Q: What is the starting design, and how does it sit on its target?

A: It is a 123-residue nanobody, and the target is a bacterial HicB-like antitoxin domain-containing protein. All structures and binding effects here are computed rather than measured.

Target sequence: MSYQINIVIEEDNDGFYAYCPQLEGCQSQGDSLEEAKQNINEAVELYIETLSEEEKQSLLQKKVTSAAARK

Starting nanobody: QVQLQESGGGLVQAGGSLRLSCAASGRTFSLYGMGWFRQAPGKEREFVTAISATGRYTNYADSVKGRFTISRDNAKNTAYLQMNSLKPEDTAVYYCAGALFAFGKRAGLFDYWGQGTQVTVSS

The two are predicted to dock like this:
């Protein structure tokens, strides 16, 4: 069973920044979208391995939905 | 948290080699992406190379590709920088840096830094 972990990737003039809203401090960078995805996936894998079984079960129950805020 | 200490710097003639070590103390070195940065007098600190926490991925600055190799030994809590074919422009203080649950090229990603070790390459 895989975890549903959402990744946000922000691109600016300096490259790609990736982070995971569900996992505090879990972040990475890359010079391309693909590199940033690759790097954040490793970070997520390691982060999950530090979690207790209870914390892992909490992640399995979460659903993440994105929406645009209007002005 | 991690504390980092570089070693292996020194004076070497152009064309020579050095191996830098970055010994980590504290918990869970295997969770840190590791990087090497350098700073020459009067210049901004620049990225040299980085290796992901598992060692699966590496990045190199173009100026060092083919000459420098980063590696790590998680059992010994140590990262290494093998520097071959050294040039006078490689002269700098070399810093190792660590990023918990993270990997990349930008200095701001790395929260933990060593004190630096001087590398001097004479012509």
């Amino acid at each position: 069973m895989s975890y549903q972990i959402n990744i946000v990737i922000e691109e600016d003039n300096d490259g790609f920044y990736a982070y995971c809203p569900q996992l505090e401090g879990c972040q990475s960078q890359g010079d391309s979208l693909e590199e940033a995805k690759q790097n954040i996936n490793e970070a997520v894998e390691l982060y999950i391995e530090t979690l207790s079984e209870e914390e892992k079960q909490s992640l399995l129950q979460k659903k993440v939905t994105s929406a645009a805020a209007r002005k | 948290q991690v504390q980092l200490q570089e070693s292996g710097g020194g004076l070497v003639q152009a064309g020579g080699s050095l191996r830098l070590s970055c010994a980590a103390s504290g918990r869970t070195f295997s969770l840190y992406g590791m990087g090497w940065f350098r700073q020459a007098p009067g210049k901004e600190r620049e990225f040299v190379t980085a290796i992901s926490a598992t060692g699966r991925y590496t990045n190199y600055a173009d100026s060092v590709k083919g000459r420098f190799t980063i590696s790590r030994d998680n059992a010994k809590n140590t990262a290494y920088l093998q520097m071959n074919s050294l040039k006078p422009e490689d002269t700098a203080v070399y810093y190792c840096a660590g990023a918990l649950f993270a990997f990349g090229k930008r200095a701001g990603l790395f929260d933990y830094w060593g004190q630096g070790t001087q590398v001097t390459v004479s012509s």

The predictions give this nanobody no settled position on the target. Residues are numbered sequentially along each chain, without an antibody numbering scheme. Each variant is built on, and compared with, the best design so far, called the baseline. Swaps are always in the binder.

Q: Would the L109N variant hurt the binder's grip on the target?

A: No, predicted binding holds about steady. This CDR3 swap trades a greasy side chain for a polar amide, but neither version docks convincingly. The starting design stays the baseline.

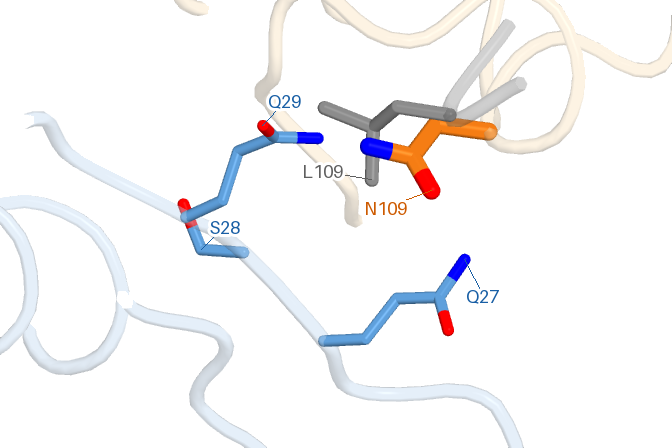
Binder swap L109N near target Q27, S28 and Q29, with the old side chain gray, the new one orange and target residues blue. Only one of the repeated predictions is pictured each time, with dashes for its possible hydrogen bonds; the text follows the consensus of the predictions, so the two can differ.

Q: Is the variant with F103P and G108S likely to gain or lose affinity?

A: It is predicted to lose affinity. Both swaps restrict the CDR3 backbone, and proline also removes an aromatic ring and a backbone hydrogen-bond donor. With no reliable pose, the cause stays open.

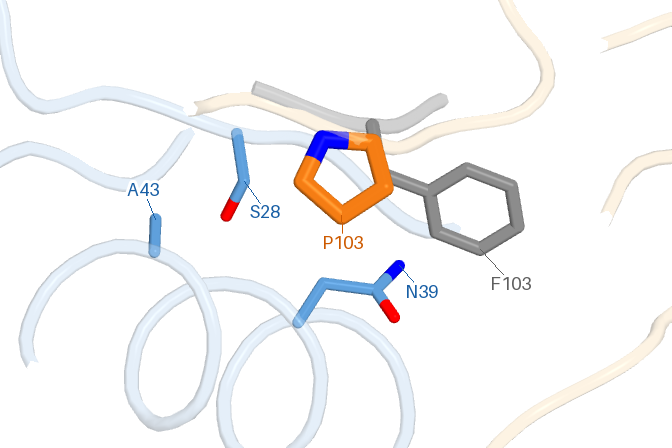
F103P near target S28, N39 and A43.

Q: Does the variant with Y57W and A102N bind less well than the baseline?

A: Yes, less well in the prediction. CDR2 gets a larger ring and CDR3 an amide in place of a methyl group. The binder's placement remains uncertain, so contacts cannot explain the loss.

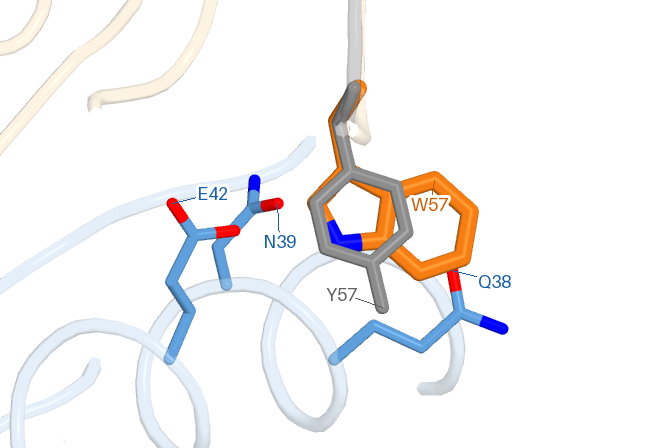
Y57W near target Q38, N39 and E42.

Q: Do S52T and F101I together reduce binding?

A: Yes, they reduce computed binding. Each brings in a side chain that branches close to the backbone, in CDR2 and CDR3 respectively, and position 101 loses its ring. There is no trustworthy interface from which to assign blame.

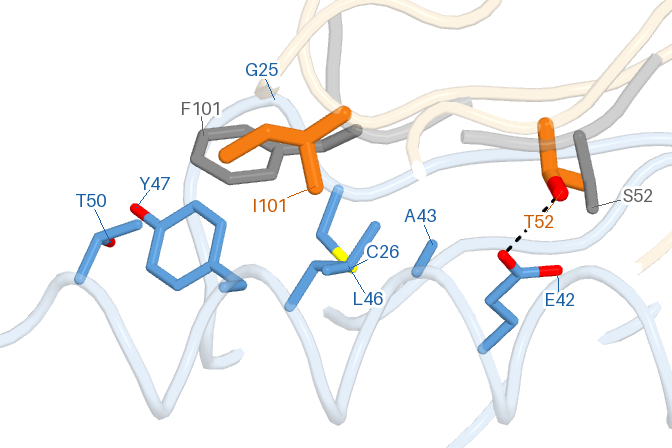
F101I and S52T near target residues including E42, L46, Y47 and T50.

Q: Would G104E hurt the binder's grip?

A: Yes, it is expected to weaken binding. A flexible CDR3 glycine becomes an acid, against a target already rich in acids. Charge or lost flexibility could be responsible, but neither version docks clearly enough to tell.

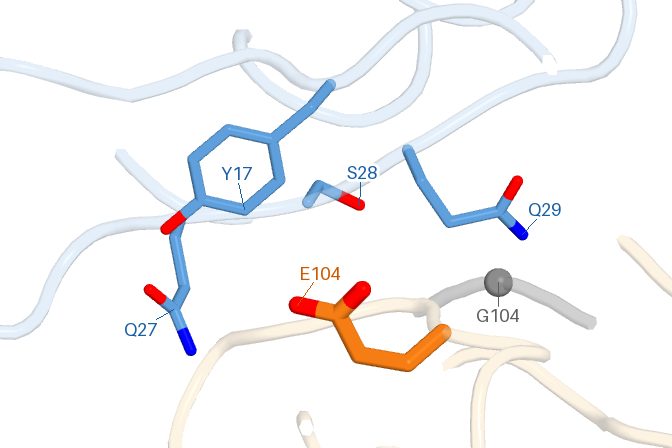
G104E near target Y17, Q27, S28 and Q29.

Q: Is the variant with F101V and R106Q likely to gain or lose affinity?

A: Likely to lose it, by prediction. CDR3 gives up both an aromatic ring and a positive charge, and the pose is still unresolved. The starting design remains the baseline.

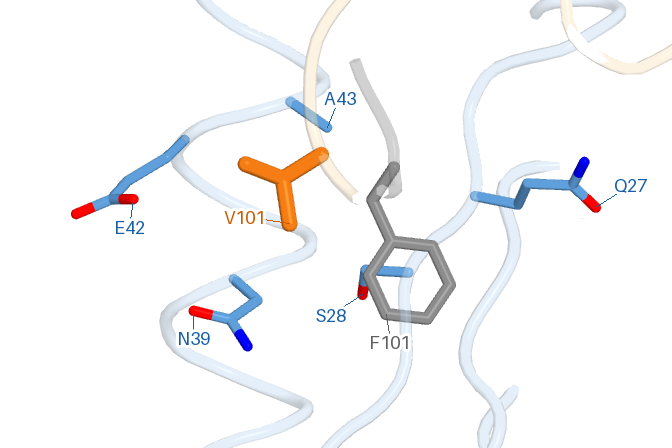
F101V near target Q27, S28, N39, E42 and A43, with the old binder laid onto the new pose.

Q: Does the variant with Y57R and N59Y bind less well than the baseline?

A: No, it is predicted to bind better, and a well-defined pose appears, with CDR2 against a target helix. Binder R57 lies along target Q38 and N39 and hydrogen-bonds to both, while binder Y59 hydrogen-bonds to target E35 and N39. Long side chains with polar tips plausibly suit this polar surface, though neither swap can take the credit alone. This becomes the baseline.

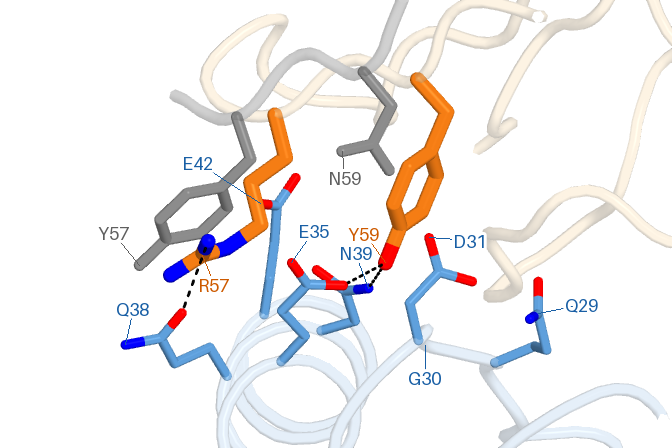
Y57R and N59Y near target residues including E35, Q38, N39 and E42.

Q: Does G33S reduce binding?

A: No, it greatly increases predicted binding. Neither glycine nor serine at this CDR1 position makes lasting contact with the target. Elsewhere, however, the backbone of binder F103 gains a hydrogen bond to target S28. Serine is less flexible than glycine and may help hold the neighboring loops in shape, though that is an inference. G33S joins the baseline.

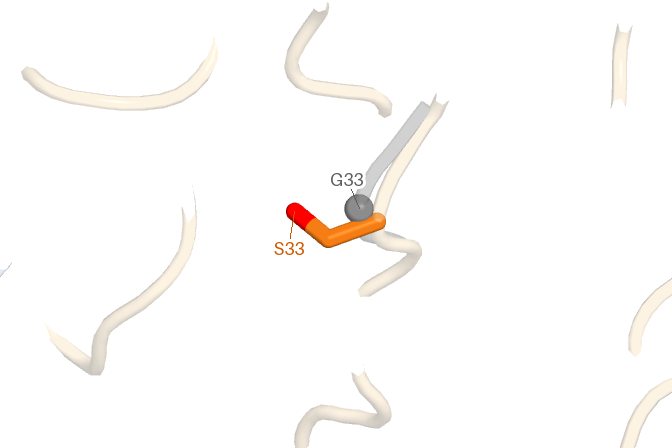
G33S, with no target residue close enough to be drawn.

Q: Would F101Y hurt the binder's grip?

A: Yes, it would weaken modelled binding. Binder F101 in CDR3 pairs its backbone with target Q27 and rests its ring against target L46, Y47 and T50. Tyrosine keeps all of that and adds a hydrogen bond to T50, so the contacts alone do not explain the loss. Perhaps taking the hydroxyl out of water in this largely nonpolar patch costs more than the bond repays. F101 stays.

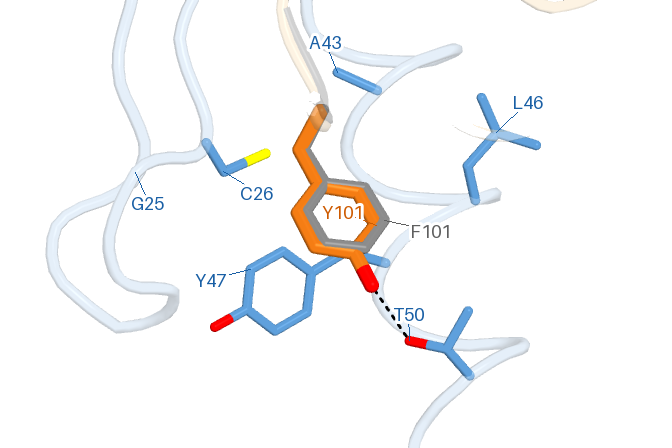
F101Y near target residues including L46, Y47 and T50.

Q: Is the variant with L100R and F103Y likely to gain or lose affinity?

A: It is expected to lose affinity. In CDR3, arginine only grazes target G25, as leucine did. Tyrosine, like phenylalanine, leans on target N39 and makes backbone hydrogen bonds to target Q27, S28 and Q29. The unchanged contacts offer no explanation, and the baseline stands.

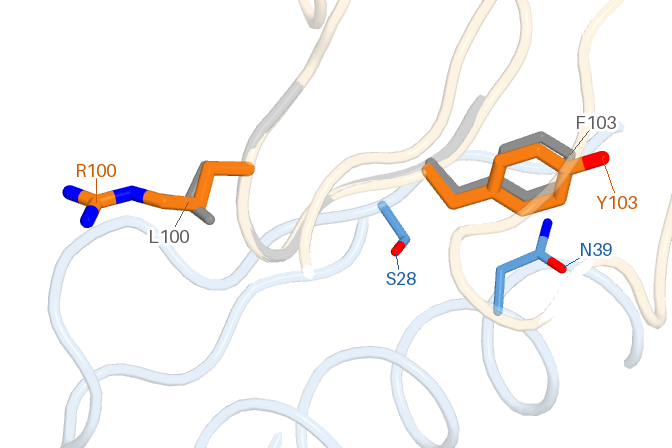
F103Y and L100R, with target S28 and N39.

Q: Does the variant with L100V and F101L bind less well than the baseline?

A: Yes, far less well in the prediction, and it no longer docks reliably. Binder L100 only brushed target G25, whereas F101 covered target L46, Y47 and T50. Leucine may be a poor substitute for that broad, flat ring, although valine could also disturb the loop.

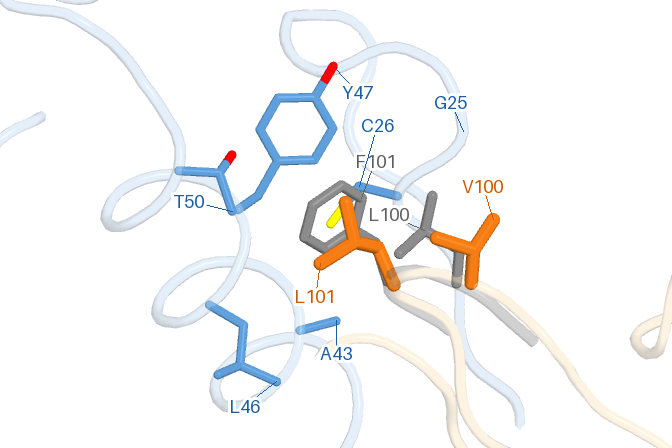
F101L and L100V near target residues including G25, L46, Y47 and T50.

Q: Do T54I and F103T together reduce binding?

A: Yes, computed binding falls sharply and the pose becomes uncertain. Binder T54 in CDR2 held target E42 through both backbone and side-chain hydrogen bonds, and isoleucine has no hydroxyl to offer. Threonine at 103 removes the ring that lay against target N39. Either loss could matter.

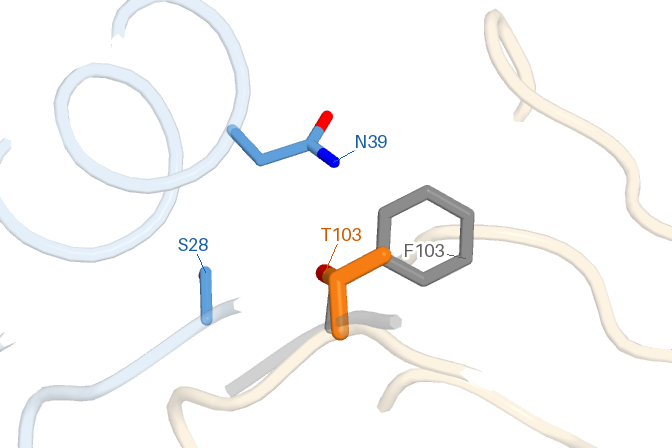
F103T near target S28 and N39.

Q: Would F103E hurt the binder's grip?

A: Yes, it is predicted to weaken it greatly, leaving no dependable pose. Binder F103 ran its backbone along the target's Q27 to Q29 stretch and set its ring on target N39. Glutamate probably fills that space poorly, and it may bring a negative charge close to target E42.

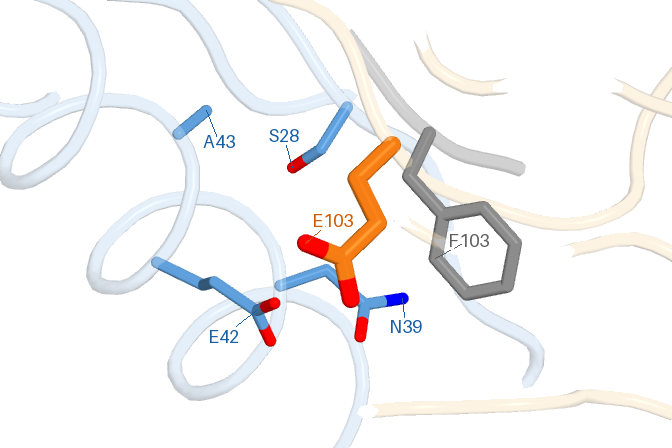
F103E near target S28, N39, E42 and A43.

Q: Is the variant with F101P and A102T likely to gain or lose affinity?

A: Likely to lose a great deal, by prediction, along with its defined pose. Proline removes the ring at 101 and has no backbone NH, which could disrupt the pairing with target Q27. Threonine adds bulk where binder A102 sat against the same glutamine. Their effects cannot be separated.

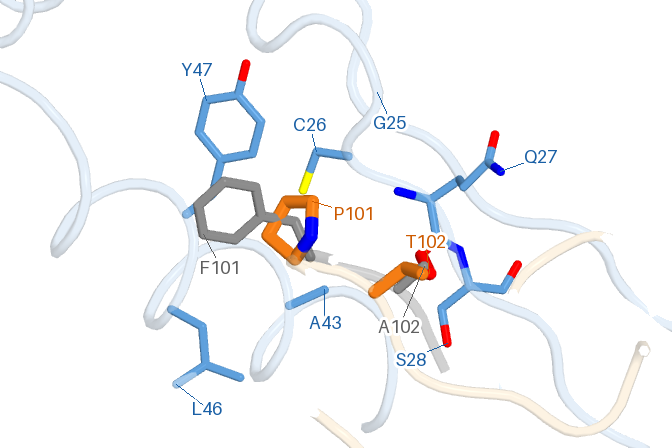
F101P and A102T near target residues including Q27, L46 and Y47.

Q: Does the variant with R57N and A102L bind less well than the baseline?

A: Yes, modelled binding is much weaker, with no clear placement. Asparagine may be too short to reach target Q38 and N39 as arginine did, and leucine may crowd target Q27 where alanine fitted.

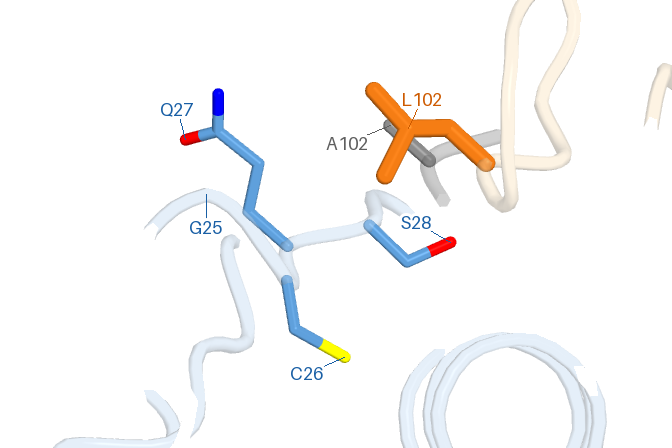
A102L near target G25, C26, Q27 and S28.

Q: Do R57Y and G104Q together reduce binding?

A: Yes, they strongly reduce predicted binding, and the docking becomes unreliable. Position 57 loses the arginine that bonded to target Q38 and N39. Binder G104 made only glancing contact with target Q29, but glutamine could crowd that spot or strain the loop. This pair alone cannot show which swap matters. The baseline still carries Y57R, N59Y and G33S.

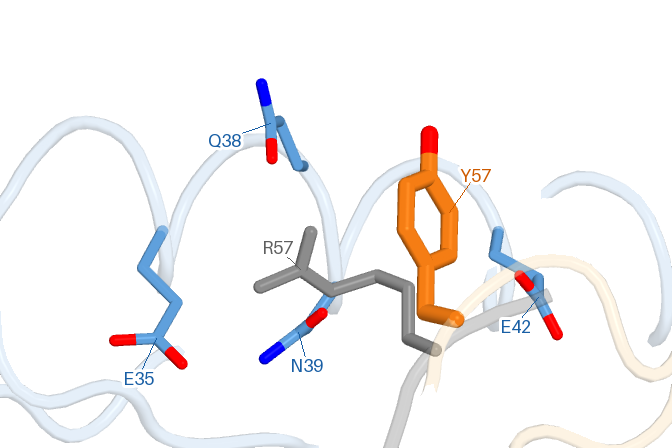
R57Y near target E35, Q38, N39 and E42.

Q: Would R57Y with F110Y hurt the binder's grip?

A: No, it is expected to improve it. Binder Y57 gives up arginine's hydrogen bonds and lays its ring against target Q38 and E42. Position 110 in CDR3 has no persistent target contact before or after. Elsewhere, binder R106 settles against target D14 and binder L109 against target S28, while binder F103 loses its backbone pairing with target Q27.

Y110 may act by reshaping CDR3, but its share of the gain is not isolated. Since tyrosine is acceptable at 57 here, G104Q looks the likelier cause of the preceding loss. Both R57Y and F110Y enter the baseline.

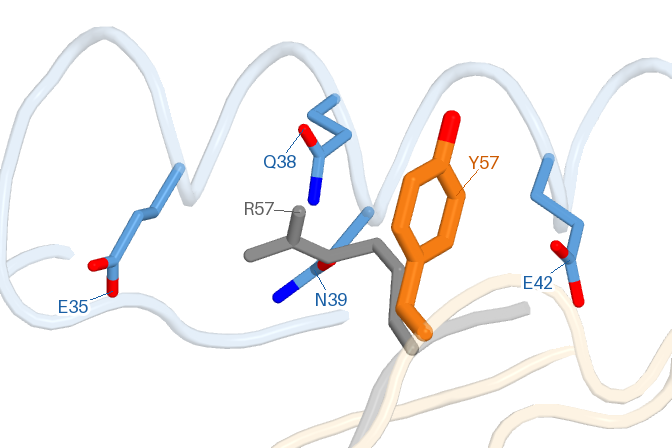
R57Y near target E35, Q38, N39 and E42.

Q: Is the variant with L100H and K105N likely to gain or lose affinity?

A: It is predicted to lose a great deal, and it has no settled pose. In CDR3, binder L100 only skimmed target G25, but binder K105 made a salt bridge with target D31 and a backbone hydrogen bond to target Q29. Neutral asparagine cannot keep the salt bridge, a plausible cause, though histidine may contribute. Neither swap is kept.

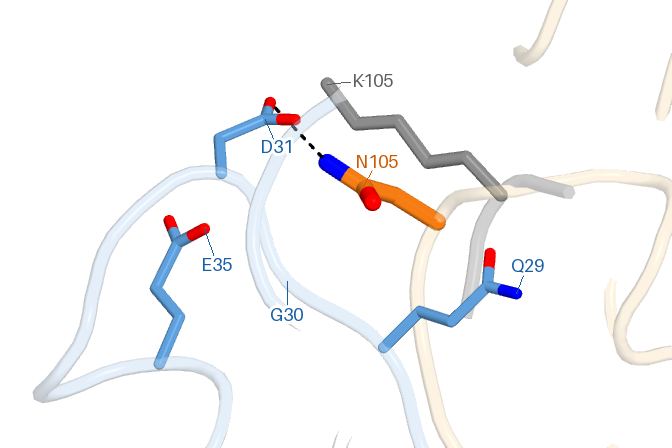
K105N near target Q29, G30, D31 and E35.

Q: Does the variant with Y57R and Y59E bind less well than the baseline?

A: Yes, far less well in the prediction. In CDR2, binder R57 hydrogen-bonds to target Q38 and lies against Q38 and N39, in place of tyrosine's contacts with Q38 and E42. Binder Y59 had bonded to target E35 and N39 and leaned on E35, whereas E59 puts a negative charge beside that acid. Binder F103 regains its pairing with target Q27, but binder A53 loses its backbone bond to target E42, and binder L109 leaves target S28.

An earlier baseline accommodated R57, so repulsion and lost bonds at 59 are the likelier explanation. The baseline is unchanged.

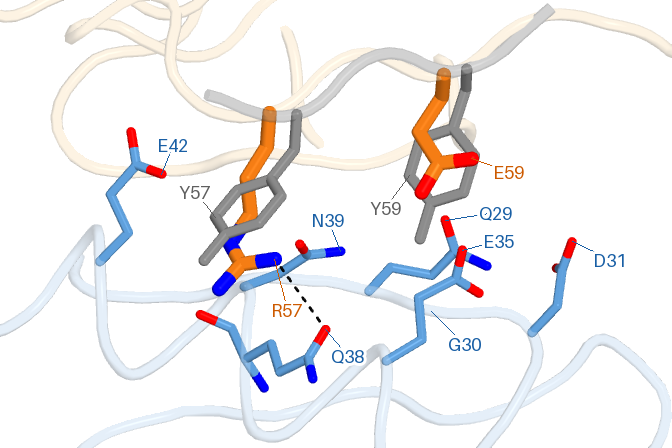
Y59E and Y57R near target residues including E35, Q38, N39 and E42.

Q: Which design is best overall?

A: The one carrying G33S, N59Y and F110Y, with position 57 back at its original tyrosine. It is predicted to bind far better than the start, with a confidently modelled interface.

Final nanobody: QVQLQESGGGLVQAGGSLRLSCAASGRTFSLYSMGWFRQAPGKEREFVTAISATGRYTYYADSVKGRFTISRDNAKNTAYLQMNSLKPEDTAVYYCAGALFAFGKRAGLYDYWGQGTQVTVSS

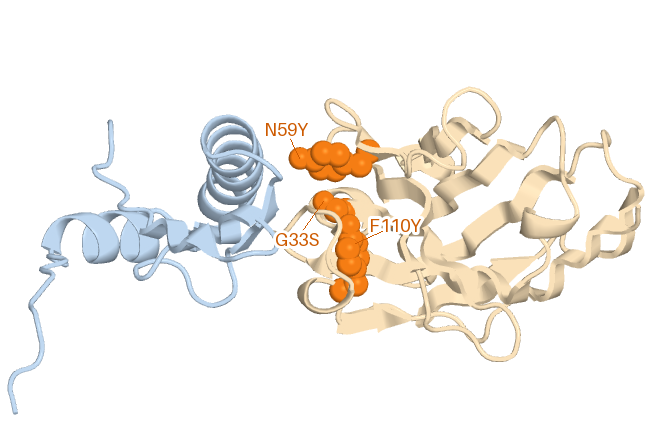
The whole final complex, with the target pale blue, the binder pale orange and side chains that differ from the start as orange spheres.

Q: What does this target want from a binder?

A: The predictions favor a CDR3 whose backbone, at binder 101, 103 and 105, hydrogen-bonds along the target strand from Q27 to Q29. They favor phenylalanine at 101 against target L46, Y47 and T50, assisted by binder L31, and at 103 against target N39, with small residues at 102 and 104.

The target's acids are met by positive charges: binder K105 with target D31, R106 with D12 and R56 with E45. In CDR2, the hydroxyls of binder S52 and T54 hold target E42, Y57 lies on target Q38 and E42, and Y59 bonds to target E35 and N39. Away from the interface, serine is favored over glycine at binder 33.

The predictions argue against acids at binder 103 and 104, a hydroxyl on the ring at 101 and, on evidence from paired swaps, an acid at 59, bulk at 102 or loss of the charge at 105.